The target is the HTH-type transcriptional repressor KstR2 from Bacteroidota.

Target sequence: MEFNDKQIDILLAAERLFATKGFDGTSVRDIANEANVNVAMINYYFGSKDKLLDTFFEWRVPDFMINVDELDLVGSAVNKIDVMVDRYVKSMNSHRKLYRVIAIESTLKQRMLISDAFKRLKMHNLEVIASIINTGIAEGVFKSGHDPVLIHSMMMGTFMNFQMNQVFLQDQLGIADDDGYGRYIETTLTEFIQKTIKALLTYEK

Starting nanobody, numbered sequentially along the chain: QLQLVESGGGLVQAGGSMRLSCAASRNVINIVVGWHRQAPGKQRELVAKIYLEMALEADSVKGRFTISRDNTKNTVYLQMNSLKVEDTAVYYCAANDWSTGKEYWGQGTQVTVSS

Computed backbone of the complex, before any changes:
Amino acid sequence: MEFNDKQIDILLAAERLFATKGFDGTSVRDIANEANVNVAMINYYFGSKDKLLDTFFEWRVPDFMINVDELDLVGSAVNKIDVMVDRYVKSMNSHRKLYRVIAIESTLKQRMLISDAFKRLKMHNLEVIASIINTGIAEGVFKSGHDPVLIHSMMMGTFMNFQMNQVFLQDQLGIADDDGYGRYIETTLTEFIQKTIKALLTYEK
Amino acid sequence: QLQLVESGGGLVQAGGSMRLSCAASRNVINIVVGWHRQAPGKQRELVAKIYLEMALEADSVKGRFTISRDNTKNTVYLQMNSLKVEDTAVYYCAANDWSTGKEYWGQGTQVTVSS
């Protein structure tokens, strides 16, 4: 689905407000003011606040889908894990507002969980994770029997904790500023997650 | 081993409804179960799939077909509404176990939609 510049401006404004005030705490008038448009333009493009939320998820889903073409360029399952985690972390770290919206909606309303766009995203990413694991099983380097849901949940849970508890974690980790925090996530945390997944997949029971 | 047995197919008038059932020989909560169809002279195509709480229908049938699961009966359903002649096909239940990479198929059930 393609969007013109005005639709994108409205979606970006909505994202900012949803991430700070939640869906129910954000009015169409709030979004209009944030985007510097009138309410009629939002109604014209999106119809309703509920439809705007649906469109927002449809717009963002491609940004979080694991890119299979990029993984196909990487030969071994071990290296595919490293690339997948690196890209997933970078995507999540560049869309912090979205992850705050996810956290709010998942905890309070579960509205996001029933979204068709979110179901497609989850299914796609789980399928890719399962494919990497099965490639490694075929190579003889990974053990079978691991649930891709648990691997994905561990990655997502770690990122959500770092997004929701930045003030505390930044202090505990001795990180001076927001840029340093972001670099820590994309380097040290990424390496930790990569190692953890590979250790799990190679673990002899 | 996982065995899949489809039932519920047959002849139906256009605009009508039909429900297909896929009975699994064991619990399939953690296995991807899907419905595929193959019309005469065409390639087999995915119609719908379900994994845990996530149900997805292909764009060609979205709004008309719904996949669901009854965990107490180890059965996956395809509810087909507003049927069209182009929905005529053999419908197959398939399961894909992501933890092992194994794929399982049923024998298929014929659905014929008359005009």

All structures and binding outcomes here are computed predictions rather than measurements.

## Step 1: Positions 51 and 55

The CDR2 substitutions Y51->V and A55->R in the binder are predicted to weaken binding greatly. Y51 lies against target M123, L126 and V149 and hydrogen-bonds to D147, while binder A55 only grazes target K119. The variant has no reliable pose. Valine lacks tyrosine's reach and hydroxyl, and arginine brings positive charge near a lysine, so either could be responsible.

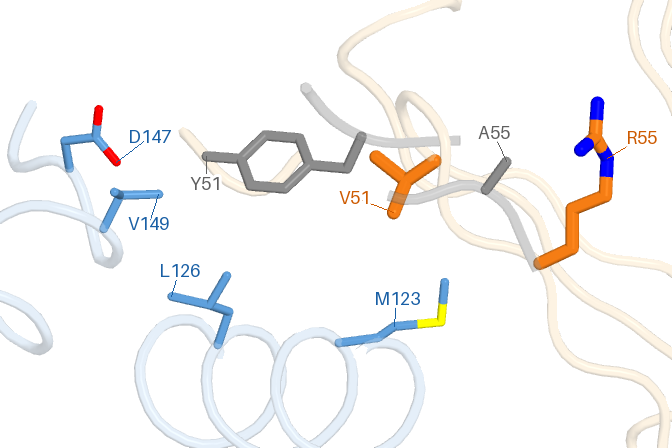
Y51->V and A55->R with target M123, L126, D147 and V149 (old side chains gray, new ones orange, target residues blue). Dashes in these pictures mark polar contacts in a single prediction; the text follows the consensus of the predictions, so the two can differ.

## Step 2: Positions 51 and 99

Per the model, Y51->M with S99->M probably lowers affinity sharply. Methionine cannot reproduce Y51's hydrogen bond to target D147. In CDR3, S99 bonds to target G145 backbone to backbone, which methionine could in principle preserve, but the new complex is too uncertain to tell.

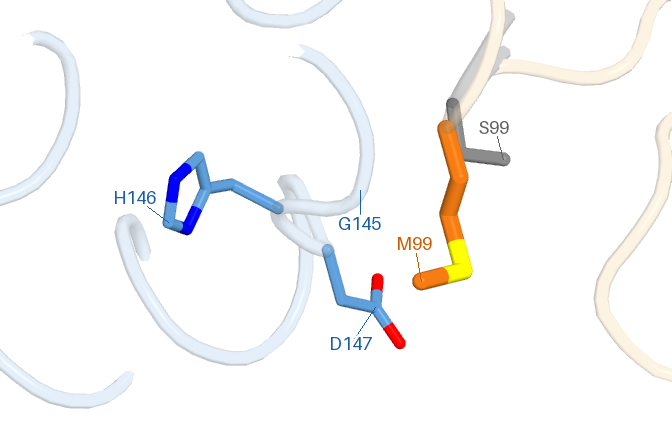
S99->M with target G145, H146 and D147.

## Step 3: Positions 54 and 55

Applied to the parent sequence, still the starting design, M54->Y with A55->W disfavors predicted binding. M54 rests against target K122 and L126. Two bulky rings may crowd this helical surface, though no dependable pose shows it.

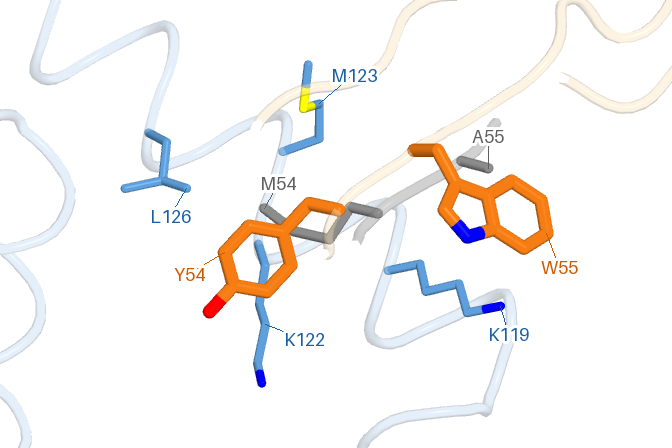
M54->Y and A55->W with target K119, K122, M123 and L126.

## Step 4: Position 54

M54->E probably leaves the modelled binder holding the target far less tightly. Glutamate might pair with target K122, but no convincing pose emerges. Putting a charge where methionine covered the nonpolar target L126 is plausibly costly.

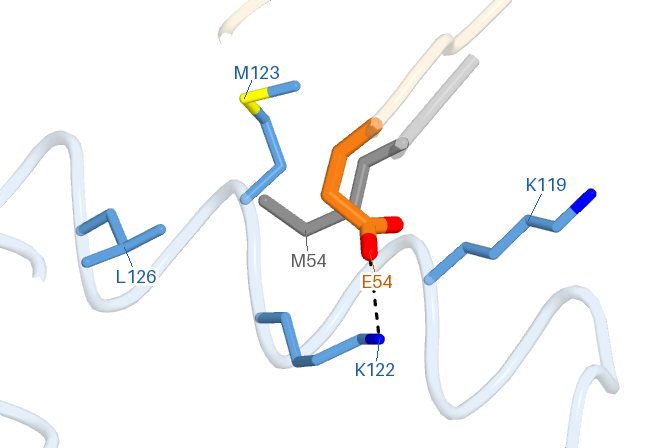
M54->E with target K119, K122, M123 and L126.

## Step 5: Positions 55 and 101

A55->R in CDR2 and G101->R in CDR3 are expected to weaken binding severely. The original residues merely brush target K119 and N134, respectively, yet the variant cannot be placed with confidence. Even a lightly engaged position may have little tolerance for a long, charged side chain.

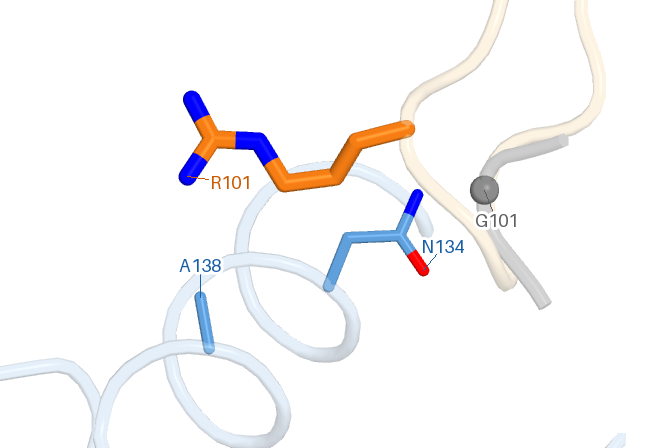
G101->R with target N134 and A138.

## Step 6: Positions 51 and 101

According to the model, Y51->D with G101->T probably lowers affinity steeply. Aspartate removes the ring that covered target M123, L126 and V149 and may repel target D147, while threonine could restrict the CDR3 backbone. No clear pose is available to test either idea.

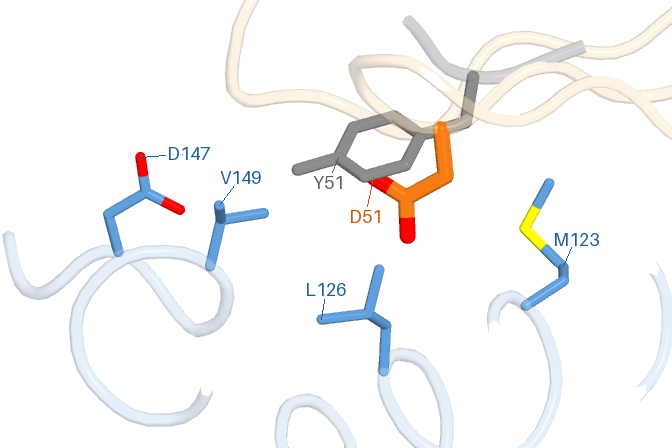
Y51->D with target M123, L126, D147 and V149.

## Step 7: Positions 30 and 99

In the parent sequence, N30->G with S99->T is predicted to be roughly binding-neutral. Neither asparagine nor glycine at CDR1 position 30 touches the target steadily. T99 keeps serine's packing and backbone hydrogen bond with target G145, consistent with the similar result. The pair is not kept.

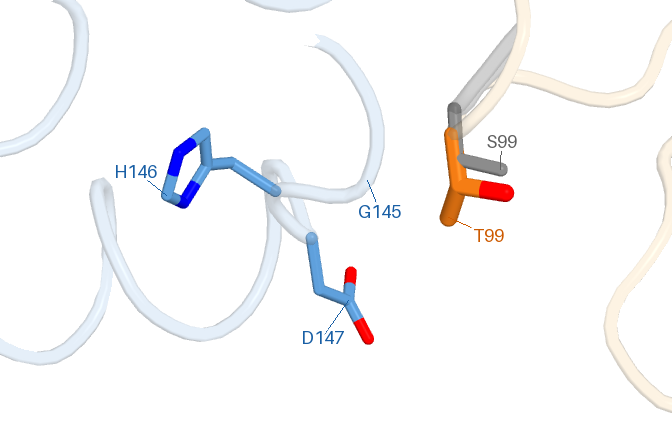
S99->T with target G145, H146 and D147.

## Step 8: Positions 49 and 98

K49->Y and W98->F probably leave the computed complex much less tightly bound. Binder K49 touches target M123 and forms a salt bridge with E127, which tyrosine cannot make. Binder W98 spans target M123, L126, E127, A130 and P148, a patch that a smaller ring may cover poorly. The variant's placement is uncertain.

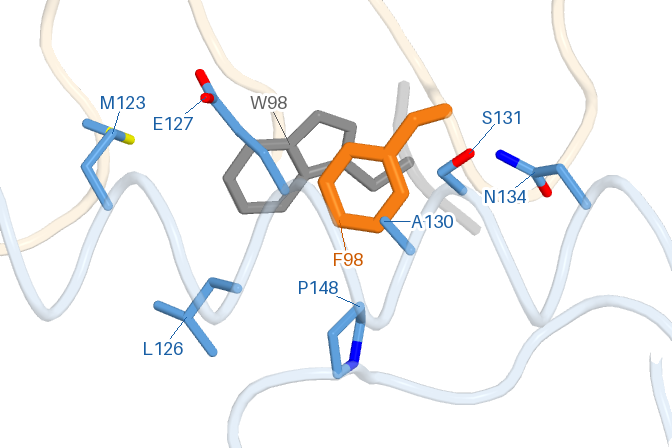
W98->F, overlaid on the parent's pose, with target M123, L126, E127, A130, S131, N134 and P148.

## Step 9: Position 54

The CDR2 substitution M54->V weakens predicted binding. No trustworthy pose results, but short, beta-branched valine may fail to reach target K122 and L126 as methionine does. Being nonpolar is apparently not enough here.

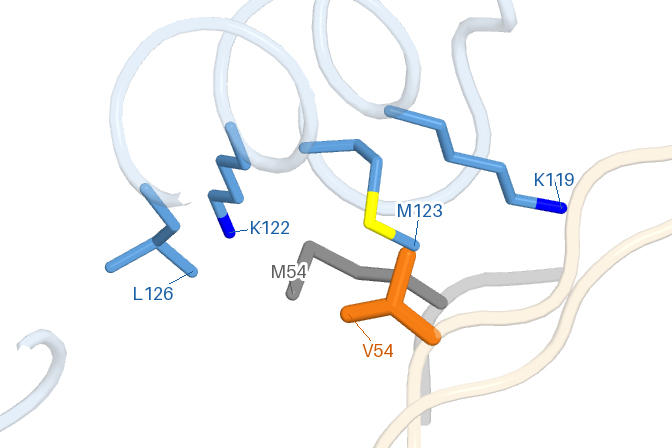
M54->V with target K119, K122, M123 and L126.

## Step 10: Positions 55 and 98

Per the model, A55->D with W98->I probably reduces affinity greatly. Aspartate could complement target K119, but isoleucine lacks the broad, flat face that tryptophan lays between target M123 and P148. The pose is unresolved, and the two effects cannot be separated.

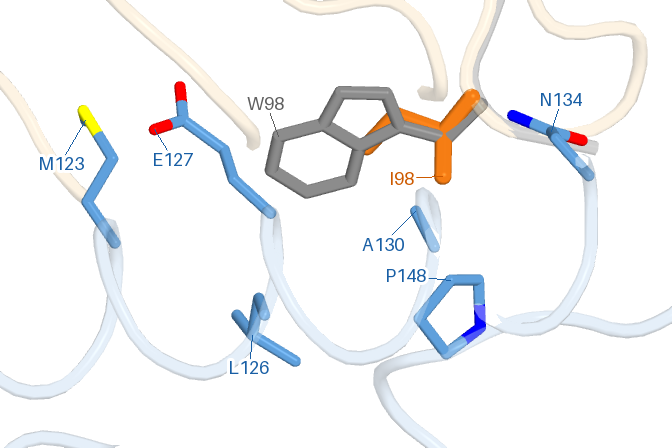
W98->I with target M123, L126, E127, A130, N134 and P148.

## Step 11: Positions 52 and 99

Applied to the parent sequence, L52->Y with S99->T strongly favors predicted binding. L52 touched only target V149. Tyrosine keeps that contact and adds a hydrogen bond to target D147, so a ring tipped with a hydroxyl seems to suit this mixed nonpolar and acidic patch. Binder T99 meets target G145 as serine did. The new contact is at position 52, but neither substitution is tried alone, and both enter the parent sequence.

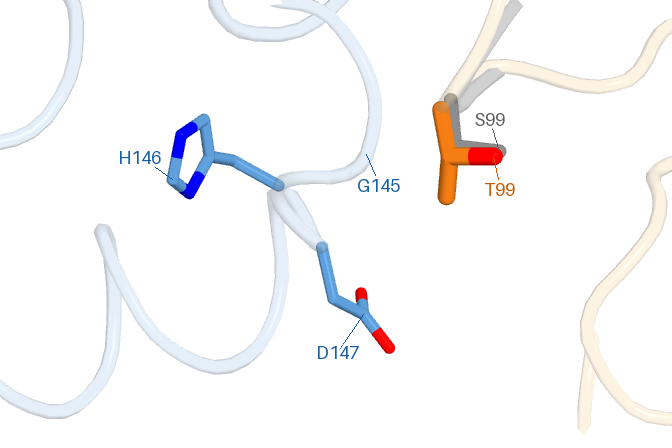
S99->T beside target G145, H146 and D147.

## Step 12: Position 99

T99->Q probably leaves the modelled binder gripping the target more tightly. The backbone hydrogen bond to target G145 persists, and packing now extends to H146 and D147. Glutamine's longer polar side chain appears to follow more of this target loop. It is carried forward.

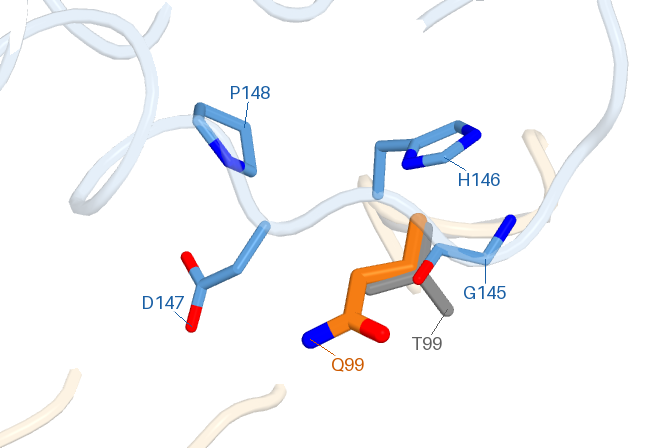
T99->Q with target G145, H146, D147 and P148.

## Step 13: Position 54

In the updated CDR2, M54->E is predicted to weaken binding. Glutamate forms a salt bridge with target K122 but gives up methionine's packing against K122, M123 and L126. The charge pair apparently does not repay the lost nonpolar contact, in line with step 4.

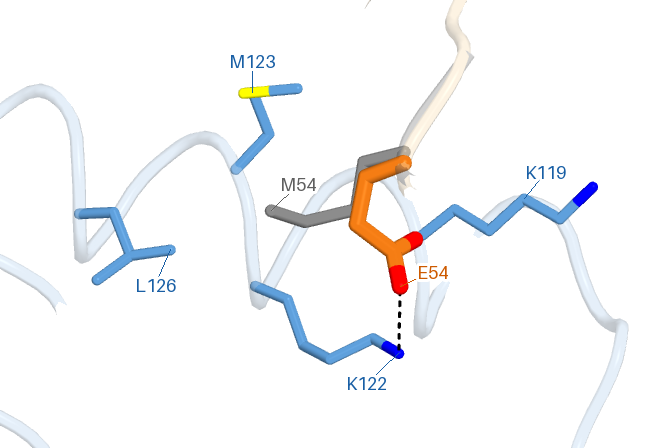
M54->E beside target K119, K122, M123 and L126.

## Step 14: Positions 32 and 54

By the model's estimate, V32->L with M54->L probably boosts affinity. In CDR1, V32 made no lasting contact, whereas the longer leucine reaches target M123. Binder L54 stays against target K122 and M123 but leaves L126. Elsewhere, binder W98 trades target M123 for P148, and binder G101 loses a backbone hydrogen bond to target N134. Better nonpolar fit around M123 may explain the gain, which belongs to the pair. Both join the parent sequence.

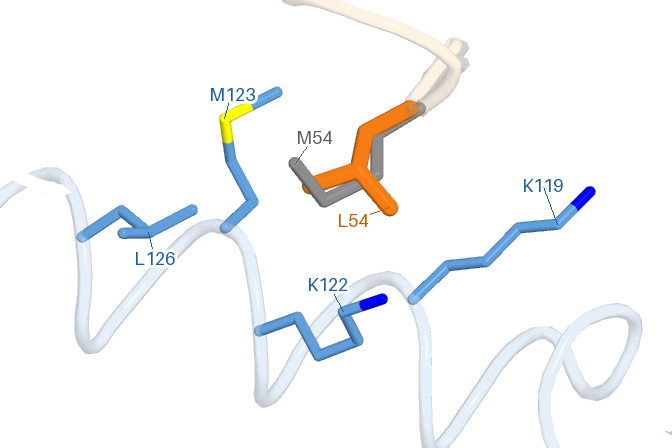
M54->L with target K119, K122, M123 and L126.

## Step 15: Positions 49 and 52

Introduced into this parent sequence, K49->W and Y52->K heavily disfavor computed binding. Tryptophan cannot keep the salt bridge to target E127. Lysine at 52 might pair with target D147, but lacks the ring that lay across D147 and V149. With no credible pose, either loss could matter.

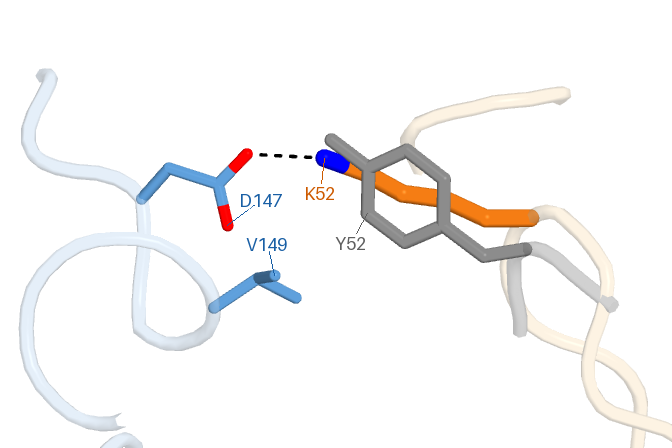
Y52->K with target D147 and V149.

## Step 16: Positions 56 and 100

L56->I with T100->F is expected to leave the binder attached about as tightly. Isoleucine retains leucine's contacts with target R120 and M123 but loses K119. Binder F100 settles against target S144 and G145, whereas threonine only skimmed N134, I137 and S144. These changes may offset each other or both be minor, and neither is kept.

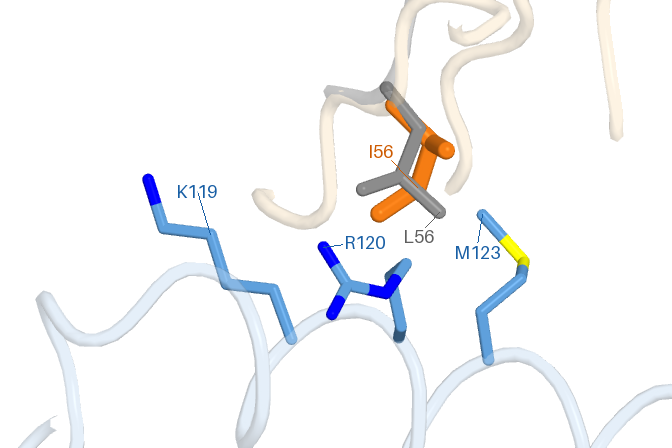
L56->I with target K119, R120 and M123.

## Step 17: Positions 52 and 56

The CDR2 substitutions Y52->G and L56->M greatly weaken predicted binding. Glycine loses tyrosine's hold on target D147 and V149, and methionine keeps target R120 and M123 but not K119. Binder Y51 also loses its contact with target L126 and its hydrogen bond to D147, suggesting that the disturbance spreads along the loop. New packing of binder K49 on target E127 and a restored bond from binder G101 to target N134 do not compensate.

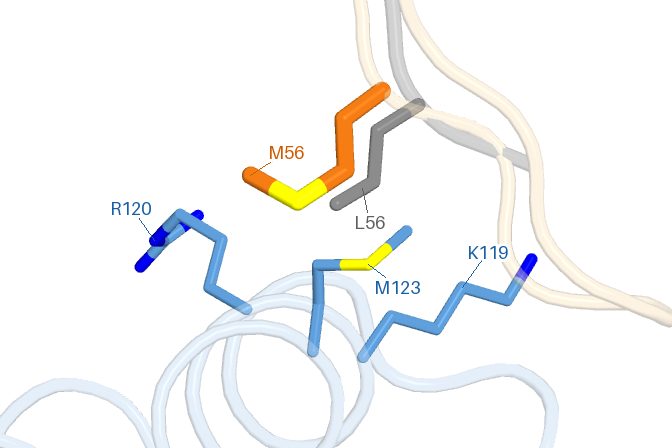
L56->M with target K119, R120 and M123.

## What the predictions favor

The best design is the parent sequence from step 14, carrying V32->L, L52->Y, M54->L and S99->Q. Its interface is confidently modelled, and its predicted binding is far better than that of the start.

Final sequence: QLQLVESGGGLVQAGGSMRLSCAASRNVINILVGWHRQAPGKQRELVAKIYYELALEADSVKGRFTISRDNTKNTVYLQMNSLKVEDTAVYYCAANDWQTGKEYWGQGTQVTVSS

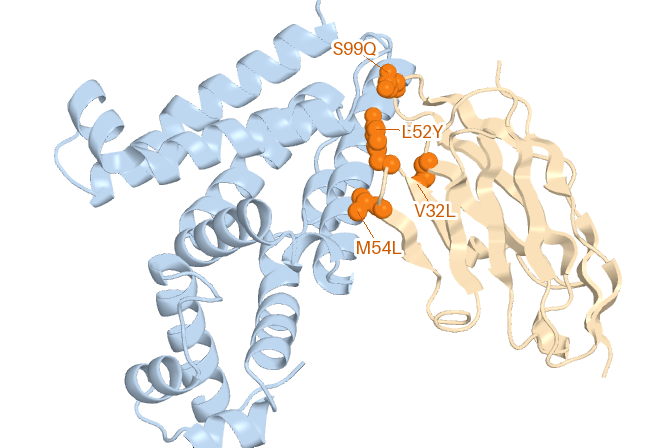
The final complex, with the target pale blue, the binder pale orange and side chains that differ from the start as orange spheres.

The predictions favor a binder that covers the nonpolar surface around target M123, L126 and V149 and satisfies the acidic residues beside it. Tyrosines at binder positions 51 and 52 do both, touching target V149 and hydrogen-bonding to D147. Binder W98 spreads a large ring over target L126, E127, A130 and P148. Binder K49 pairs with target E127, and framework K62, never varied, pairs with target D116.

Leucines at binder positions 32, 54 and 56 surround target M123. At 54, leucine or methionine appears more suitable than short valine or charged glutamate, even when glutamate gains a salt bridge. At 99, glutamine keeps the backbone bond to target G145 and reaches further along that loop.

The predictions disfavor every variant that removes a tyrosine from binder position 51 or 52, replaces K49 or W98, or puts bulk or charge at 55 or 101. Those substitutions all come in pairs, so their individual costs remain uncertain.